User: The target is fatty-acid-CoA ligase from Mycobacterium tuberculosis: MVDGANHYPEDIEATIQEITGGRVVAIAVPDDRTEKLVTIIELMKRGRTDEEEKNRLRTVKREVASAISRSHRLRVADVVMVAPGSIPVTTSGKVRRSASVERYLHHEFSRLDAMA

The starting nanobody, numbered sequentially along its chain, is: EVQLVESGGGVVQPGGSLRLSCAASGSIFSSNIMAWYRQAPGKQRELVALISRNGKTTSADSVKGRFTISRVNAKDTVYLQMNSLRPEDTALYYCYMIAETDGDAYHYWGQGTLVTVSS

Co-folded model of the target and the binder:
């Protein structure tokens, strides 16, 4: 159950997957009050230049936050965009949400948009 | 059904110490995150301290230097050593754990243990 009792992580992930097409994990991360919603999204590089890629990432981030707000009435505290293979998975290929919380808290995800 | 059981709360004078502990009453095999939250009367619940499986910790500024969180992974148990207690630390202290089963994250909250700091 992701932050907000009426929202299942699979439903949030599916909304994002319609936009991005890749692996997505939605997690509730401990914060100052209780928990915040964070989404981690695997994206293949598509821009031919650094500027094209930065613009594409900005657009994805905006579209994802908007879609989650409209479809689920949730505020996304962070949209983390990462290279394919970054999200931990089980042996069957299912995303590992608890392990993802730990990696997020330790800043172990390499963000595609952090190099600016 | 898994339940978190806190212990160690009580009444103590300012400047005193208490040690809180929390363990699962059932089996939790993959606790990645353990934490303590607190809620004082009339206030919102707040994170006090958090510890990851690898031992990394985060603490609220209001308790840094006074409270120490620790864990014993083999027991799925988290502790909060509270030193130099102040009246403003009076609150209901909640244990919180995130565990994983087959990729899914499960979030557990304890019922709380009361800490009262008064002269």
């Amino acid at each position: 159950m992701v932050d907000g009792a009426n929202h299942y992580p699979e439903d949030i992930e599916a909304t994002i997957q319609e936009i991005t097409g890749g692996r997505v994990v939605a997690i509730a991360v401990p914060d100052d009050r209780t928990e915040k919603l964070v989404t981690i999204i695997e994206l293949m590089k598509r821009g031919r230049t650094d500027e094209e890629e930065k613009n594409r990432l900005r657009t994805v981030k905006r579209e994802v936050a908007s879609a989650i707000s409209r479809s689920h009435r949730l505020r996304v505290a962070d949209v983390v965009m990462v290279a394919p293979g970054s999200i931990p998975v089980t042996t069957s290929g299912k995303v590992r949400r608890s392990a993802s919380v730990e990696r997020y808290l330790h800043h172990e995800f390499s963000r595609l948009d952090a190099m600016a | 059904e898994v339940q978190l059981v806190e212990s160690g709360g009580g009444v103590v004078q300012p400047g005193g110490s208490l040690r809180l502990s929390c363990a699962a009453s059932g089996s939790i095999f993959s606790s990645n995150i353990m934490a303590w939250y607190r809620q004082a009367p009339g206030k919102q619940r707040e994170l006090v301290a958090l510890i990851s499986r690898n031992g990394k910790t985060t603490s609220a500024d209001s308790v840094k230097g006074r409270f120490t969180i620790s864990r014993v992974n083999a027991k799925d148990t988290v502790y909060l050593q509270m030193n130099s207690l102040r009246p403003e630390d009076t609150a209901l202290y909640y244990c919180y754990m995130i565990a994983e089963t087959d990729g899914d994250a499960y979030h557990y909250w304890g019922q709380g243990t009361l800490v009262t700091v008064s002269s």

Model: All structures and outcomes here are computed predictions, and real binding may differ.

User: What do L50I, E100D and H107N do to the binder?

Model: Leu50 rests against target Pro30 and Leu105, Glu100 forms a salt bridge with target Arg96, and His107 hydrogen-bonds to target Glu35. The predicted effect is strongly negative. No reliable pose emerges, so it is only an inference that the shorter side chains miss their partners.

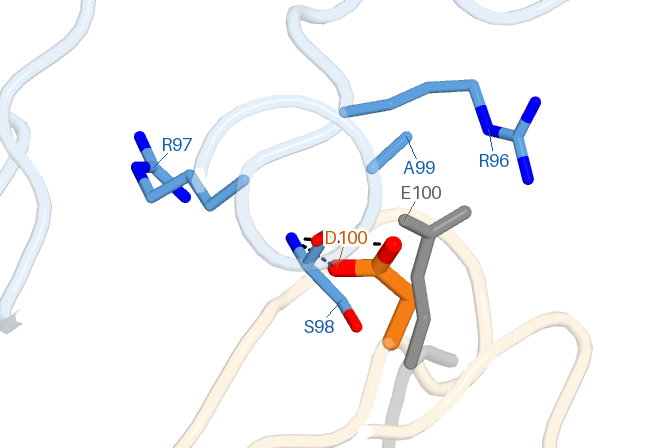
E100D is shown near target Arg96 and Ser98, with the old side chain gray, the new orange and target residues blue. The close-ups each come from a single predicted structure, whose polar contacts are dashed; the text goes by what most predictions agree on, which may be fewer bonds.

User: What about Y96N, A99E and G103V?

Model: Tyr96 contacts target Pro30 and Glu35, Ala99 grazes target Ser98, and Gly103 shares a backbone hydrogen bond with target Arg97. This variant is far inferior to the start by the score. Its placement is uncertain, though losing the ring against Pro30 may contribute.

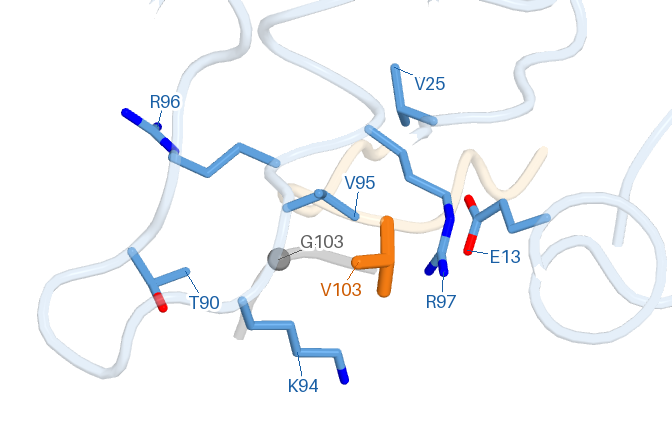
G103V is laid onto the earlier pose, near target Lys94, Arg96 and Arg97.

User: And N32I, T57I and I98L?

Model: Asn32 hydrogen-bonds to target Ser98, Thr57 has no steady partner, and Ile98 lies against target Pro30 and Ser98. Predicted affinity rises, making this the current lead. Ile32 now meets target Glu102, Leu98 meets target Val101, and Ile57 brushes target His106. The binder shifts, its Tyr37 leaving target Arg33 and Thr34 for Pro30. Better nonpolar packing along the target helix may explain the gain, but no single replacement can be credited.

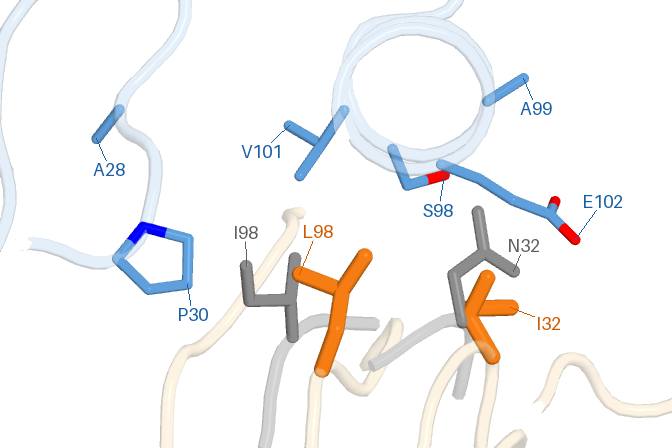
I98L and N32I appear with target Pro30, Ser98, Val101 and Glu102.

User: How do I33A, G103A and D104N fare on that design?

Model: Ile33 touches target Glu102, while Gly103 and Asp104 have no lasting contacts in this pose. The variant is superior by the score and becomes the current lead. Ala33 gives up its contact, but Ala103 fits against target Lys94 and Arg96, and both its backbone and Asn104 hydrogen-bond to target Arg97. Binder Gln39 also gains a bond to target Asp32. Alanine is less flexible than glycine, which may help settle the CDR3 loop.

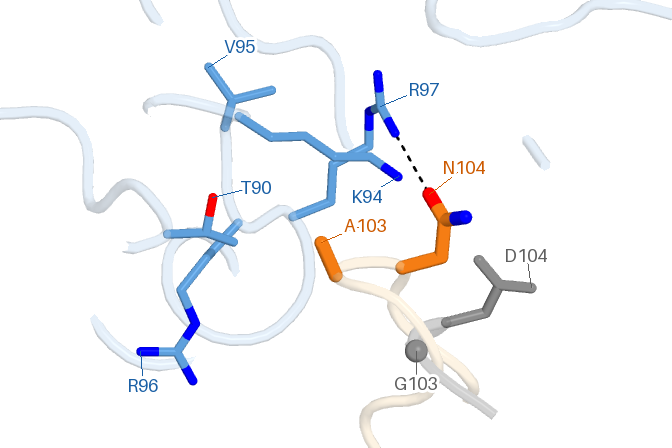
G103A and D104N are shown near target Lys94, Arg96 and Arg97, with the old binder laid onto the new pose.

User: What happens with L50F, S52V and A103N?

Model: Leu50 sits against target Leu105 and His106, Ser52 hydrogen-bonds to target Glu102 and His106, and Ala103 contacts target Lys94, Arg96 and Arg97. Predicted affinity falls sharply. The pose moves, leaving Phe50 without a steady partner and Val52 against target Leu105, while Asn103 makes backbone bonds to target Arg97 and Ser98. Valine lacks serine's bonding hydroxyl, and phenylalanine may be too bulky here.

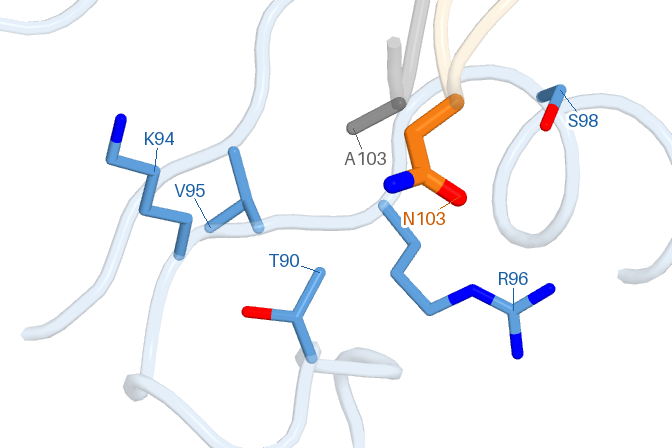
A103N is drawn with target Lys94, Arg96 and Ser98.

User: What about S31I and T101P?

Model: Neither Ser31 nor Thr101 steadily touches the target. The pair is predicted to improve binding and joins the current lead. The new residues make no steady contact either. Binder Ala99 gains a backbone bond to target Ser98 as Glu100 loses its bond to that serine, and Ala103 leaves target Arg96. These contacts do not clearly explain the gain, though proline might stiffen CDR3 in a useful shape.

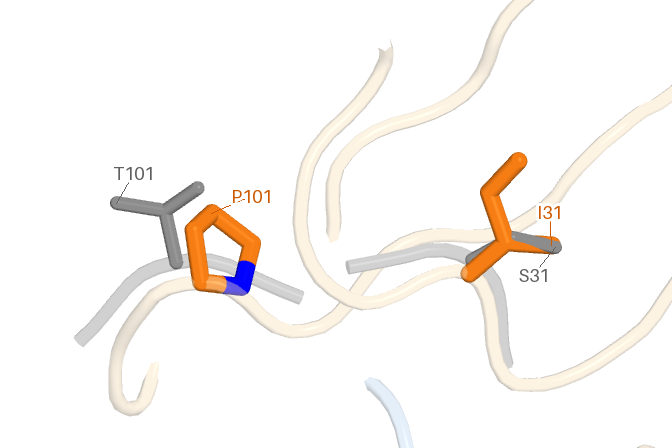
S31I and T101P are shown with no target residue close enough to draw.

User: And L98K, N104D and A105V?

Model: Leu98 nestles against target Ser98, Val101 and Glu102, Asn104 bonds to target Arg97, and Ala105 touches target Arg97 and Ser98. The predicted effect is strongly negative, with no dependable pose. Burying lysine's charge or crowding the helix with valine could be responsible.

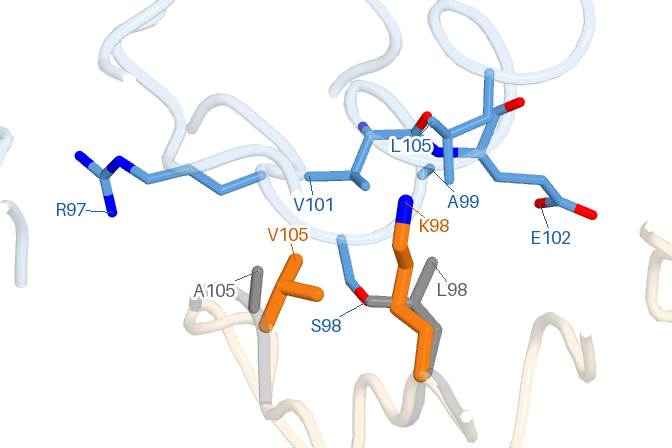
L98K and A105V are laid onto the earlier pose, beside target Arg97, Ser98 and Val101.

User: How do I32L, L50I and Y96F compare?

Model: Ile32 contacts target Ser98 and Glu102, Leu50 target Leu105 and His106, and Tyr96 target Pro30. The variant is far inferior by the score. Ile50 and Phe96 keep those partners, while Leu32 trades target Glu102 for Ala99. Binder Gln39 loses its bond to target Asp32, and binder His107 exchanges target Ala28 and Val101 for Glu35. Even small changes in branching, or a missing hydroxyl, seem able to disturb other contacts.

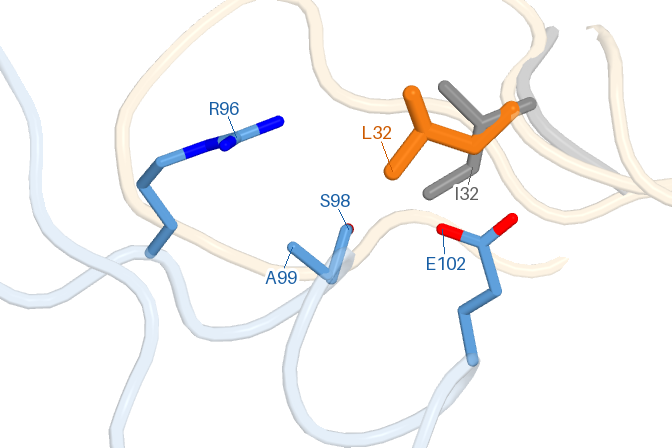
I32L appears with target Ser98, Ala99 and Glu102.

User: What do K56Y, T58Y and A103E do?

Model: Lys56 forms a salt bridge with target Glu108, Thr58 hydrogen-bonds to target His106, and Ala103 bonds to the backbone of target Arg97. These replacements are predicted to impair binding severely. The binder cannot be placed reliably, perhaps because the salt bridge is gone and two large rings crowd His106.

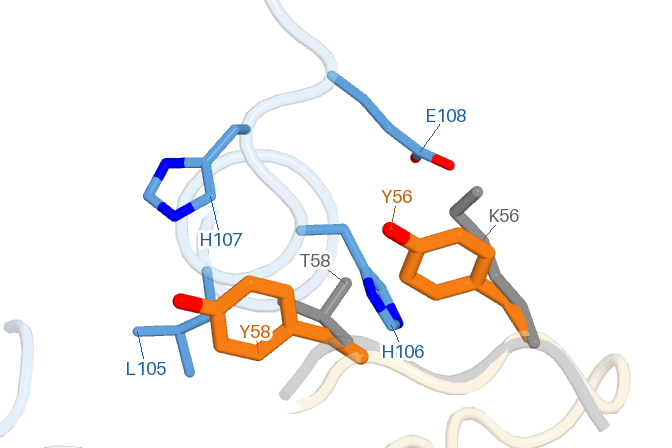
K56Y and T58Y are laid onto the earlier pose, near target His106 and Glu108.

User: What about I32Y, A99S and P101R?

Model: Ile32 lies against target Ser98 and Glu102, the backbone of Ala99 bonds to that serine, and Pro101 has no steady partner. Predicted affinity falls steeply, and the pose is unresolved. Tyrosine may be too large beside the helix, or removing proline may loosen the loop.

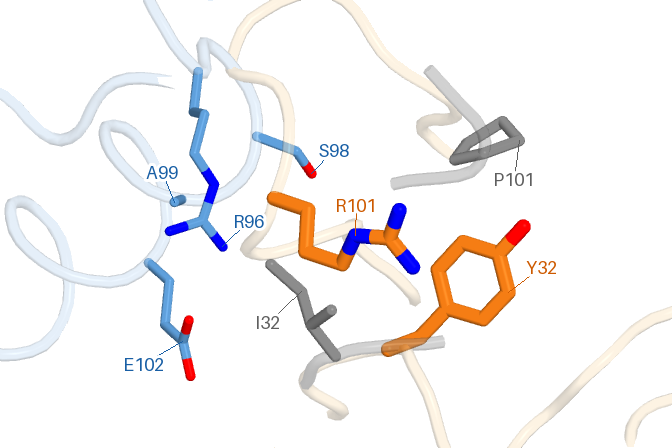
P101R and I32Y are laid onto the earlier pose, with target Arg96, Ser98 and Glu102.

User: And Y96R with E100K?

Model: Tyr96 rests on target Pro30, while Glu100 pairs with target Arg96 and bonds to the backbone of target Ala99. The predicted effect is heavily negative, leaving no trustworthy pose. Lysine would turn an attraction to target Arg96 into repulsion, a plausible cause that cannot be separated from the loss of tyrosine.

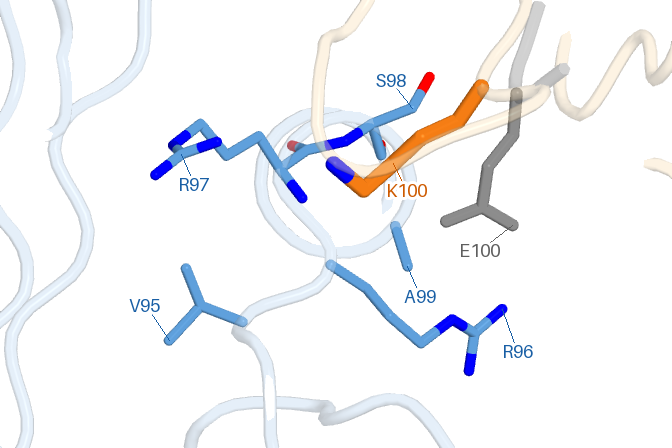
E100K is laid onto the earlier pose, beside target Arg96, Ser98 and Ala99.

User: How do I57P, Y96H and L98D fare?

Model: Ile57 skims target His106, Tyr96 meets target Pro30, and Leu98 covers target Ser98, Val101 and Glu102. By the score, this variant is far inferior. Its contacts are uncertain, but aspartate would put a negative charge beside nonpolar Val101 and acidic Glu102, probably a poor match.

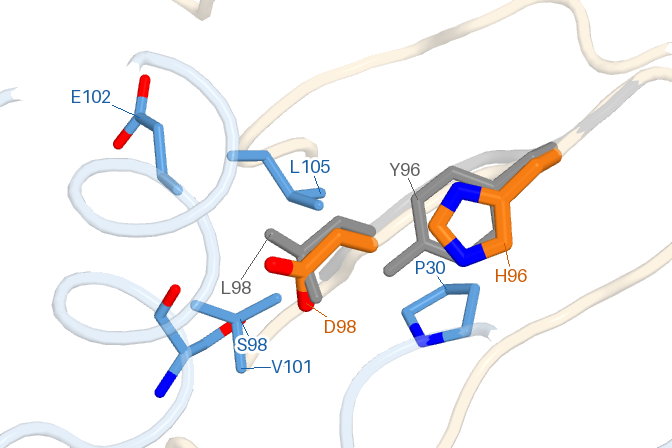
L98D and Y96H are laid onto the earlier pose, near target Pro30, Val101 and Glu102.

User: What happens with L98Y, N104R and A105D?

Model: Leu98 sits against the target helix around Val101, Asn104 bonds to target Arg97, and Ala105 touches target Arg97 and Ser98. Predicted affinity falls greatly, and no clear binding mode appears. All three side chains grow, which may crowd the helix, and the new arginine could repel Arg97.

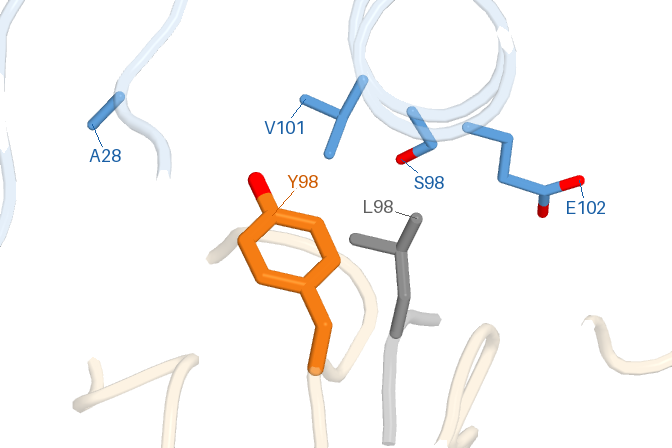
L98Y is shown with target Ala28, Ser98, Val101 and Glu102.

User: What about I57L, Y96I and A105N?

Model: Ile57 lightly touches target His106, Tyr96 contacts target Pro30, and Ala105 fits against target Arg97 and Ser98. The set is predicted to impair binding substantially. Leu57 and Ile96 keep the same partners, but Asn105 loses its contacts, which binder Tyr106 takes over. Leu98 and Glu100 also stop packing against target Ser98. CDR3 may be rearranging because asparagine does not fit where alanine does.

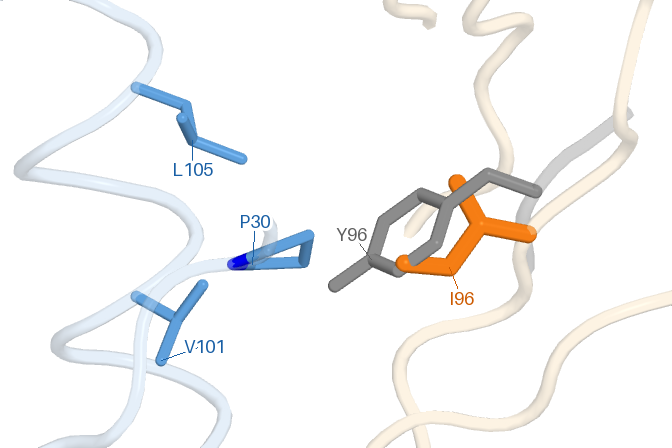
Y96I appears with target Pro30, Val101 and Leu105.

User: And S52G, Y96S and A105V?

Model: Ser52 bonds to target Glu102 and His106, Tyr96 leans on target Pro30, and Ala105 meets target Arg97 and Ser98. The predicted effect is strongly negative, with no settled pose. Losing Ser52's hydroxyl, losing the ring and adding bulk at binder position 105 could each contribute.

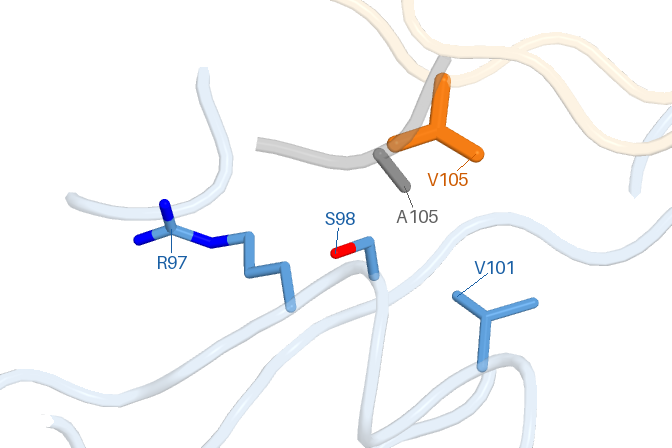
A105V is drawn with target Arg97, Ser98 and Val101.

User: What do E100D and H107Y do?

Model: Glu100 contacts target Arg96, Ser98 and Ala99, while His107 bonds to the backbone of target Ala28 and touches target Val101. The variant is inferior by the score. Tyr107 keeps both partners. Asp100 keeps the salt bridge and adds a backbone bond to target Arg96, but loses the bond to target Ala99, and binder Ala105 leaves target Ser98. Glutamate's extra reach may matter, though this pair does not isolate it.

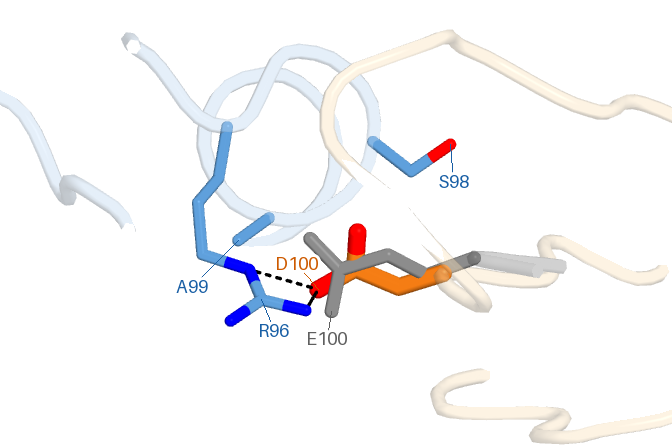
E100D is shown beside target Arg96, Ser98 and Ala99.

User: How about L50F, L98N and A99I?

Model: Leu50 contacts target Leu105 and His106, Leu98 lies over target Val101 and its neighbors, and the backbone of Ala99 bonds to target Ser98. Predicted affinity falls sharply. Without a credible pose the cause is unclear, but replacing both leucines probably spoils the nonpolar fit along the helix.

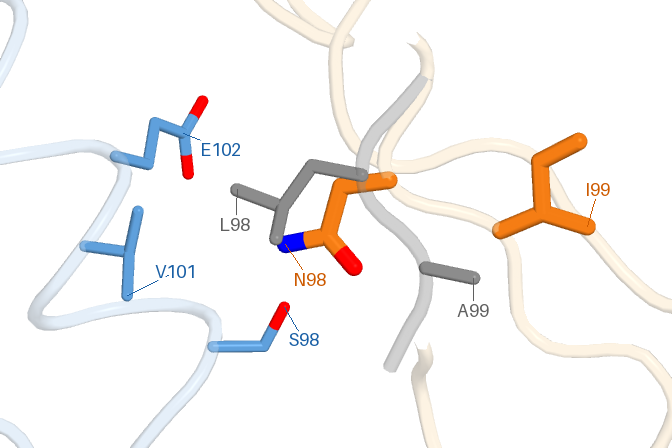
L98N and A99I are laid onto the earlier pose, near target Ser98, Val101 and Glu102.

User: Which design is best overall?

Model: The current lead, carrying S31I, N32I, I33A, T57I, I98L, T101P, G103A and D104N, is far superior to the start by the score and has a confidently predicted interface. Its sequence is: EVQLVESGGGVVQPGGSLRLSCAASGSIFSIIAMAWYRQAPGKQRELVALISRNGKITSADSVKGRFTISRVNAKDTVYLQMNSLRPEDTALYYCYMLAEPDANAYHYWGQGTLVTVSS

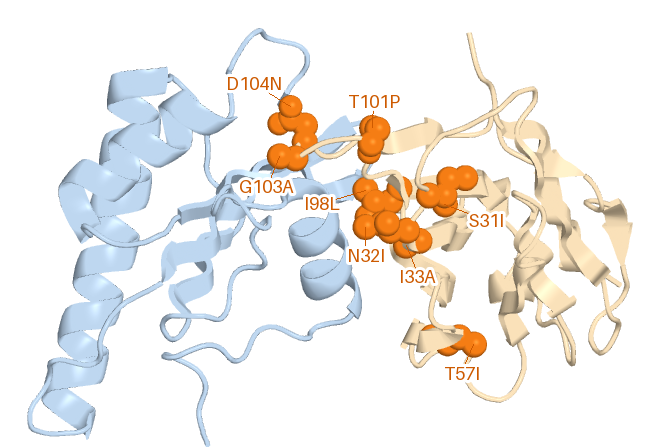
The whole final complex shows the target in pale blue, the binder in pale orange and side chains that differ from the start as orange spheres.

User: What does this target want from a binder?

Model: The predictions favor closely fitting aliphatic side chains along the target helix from Ser98 to His106, supplied by binder Ile32, Leu50 and Leu98, with Tyr96 against target Pro30. Polar partners surround them: Ser52 and Thr58 for target His106, Lys56 for target Glu108, Glu100 for target Arg96, and His107 for the backbone of target Ala28. Framework Gln39 and Arg45 hold the target loop at Asp32. Beside target Arg97, small neutral residues are favored, namely Ala103, Asn104 and Ala105.

The predictions disfavor variants with charged or polar residues at binder position 98, a positive charge at 100, more bulk at 32, 50 or 105, or no hydroxyl at 52. Every variant replacing Leu50 or Tyr96 also fares poorly, even with similar side chains. Because the replacements come in groups, these preferences for individual positions remain inferences.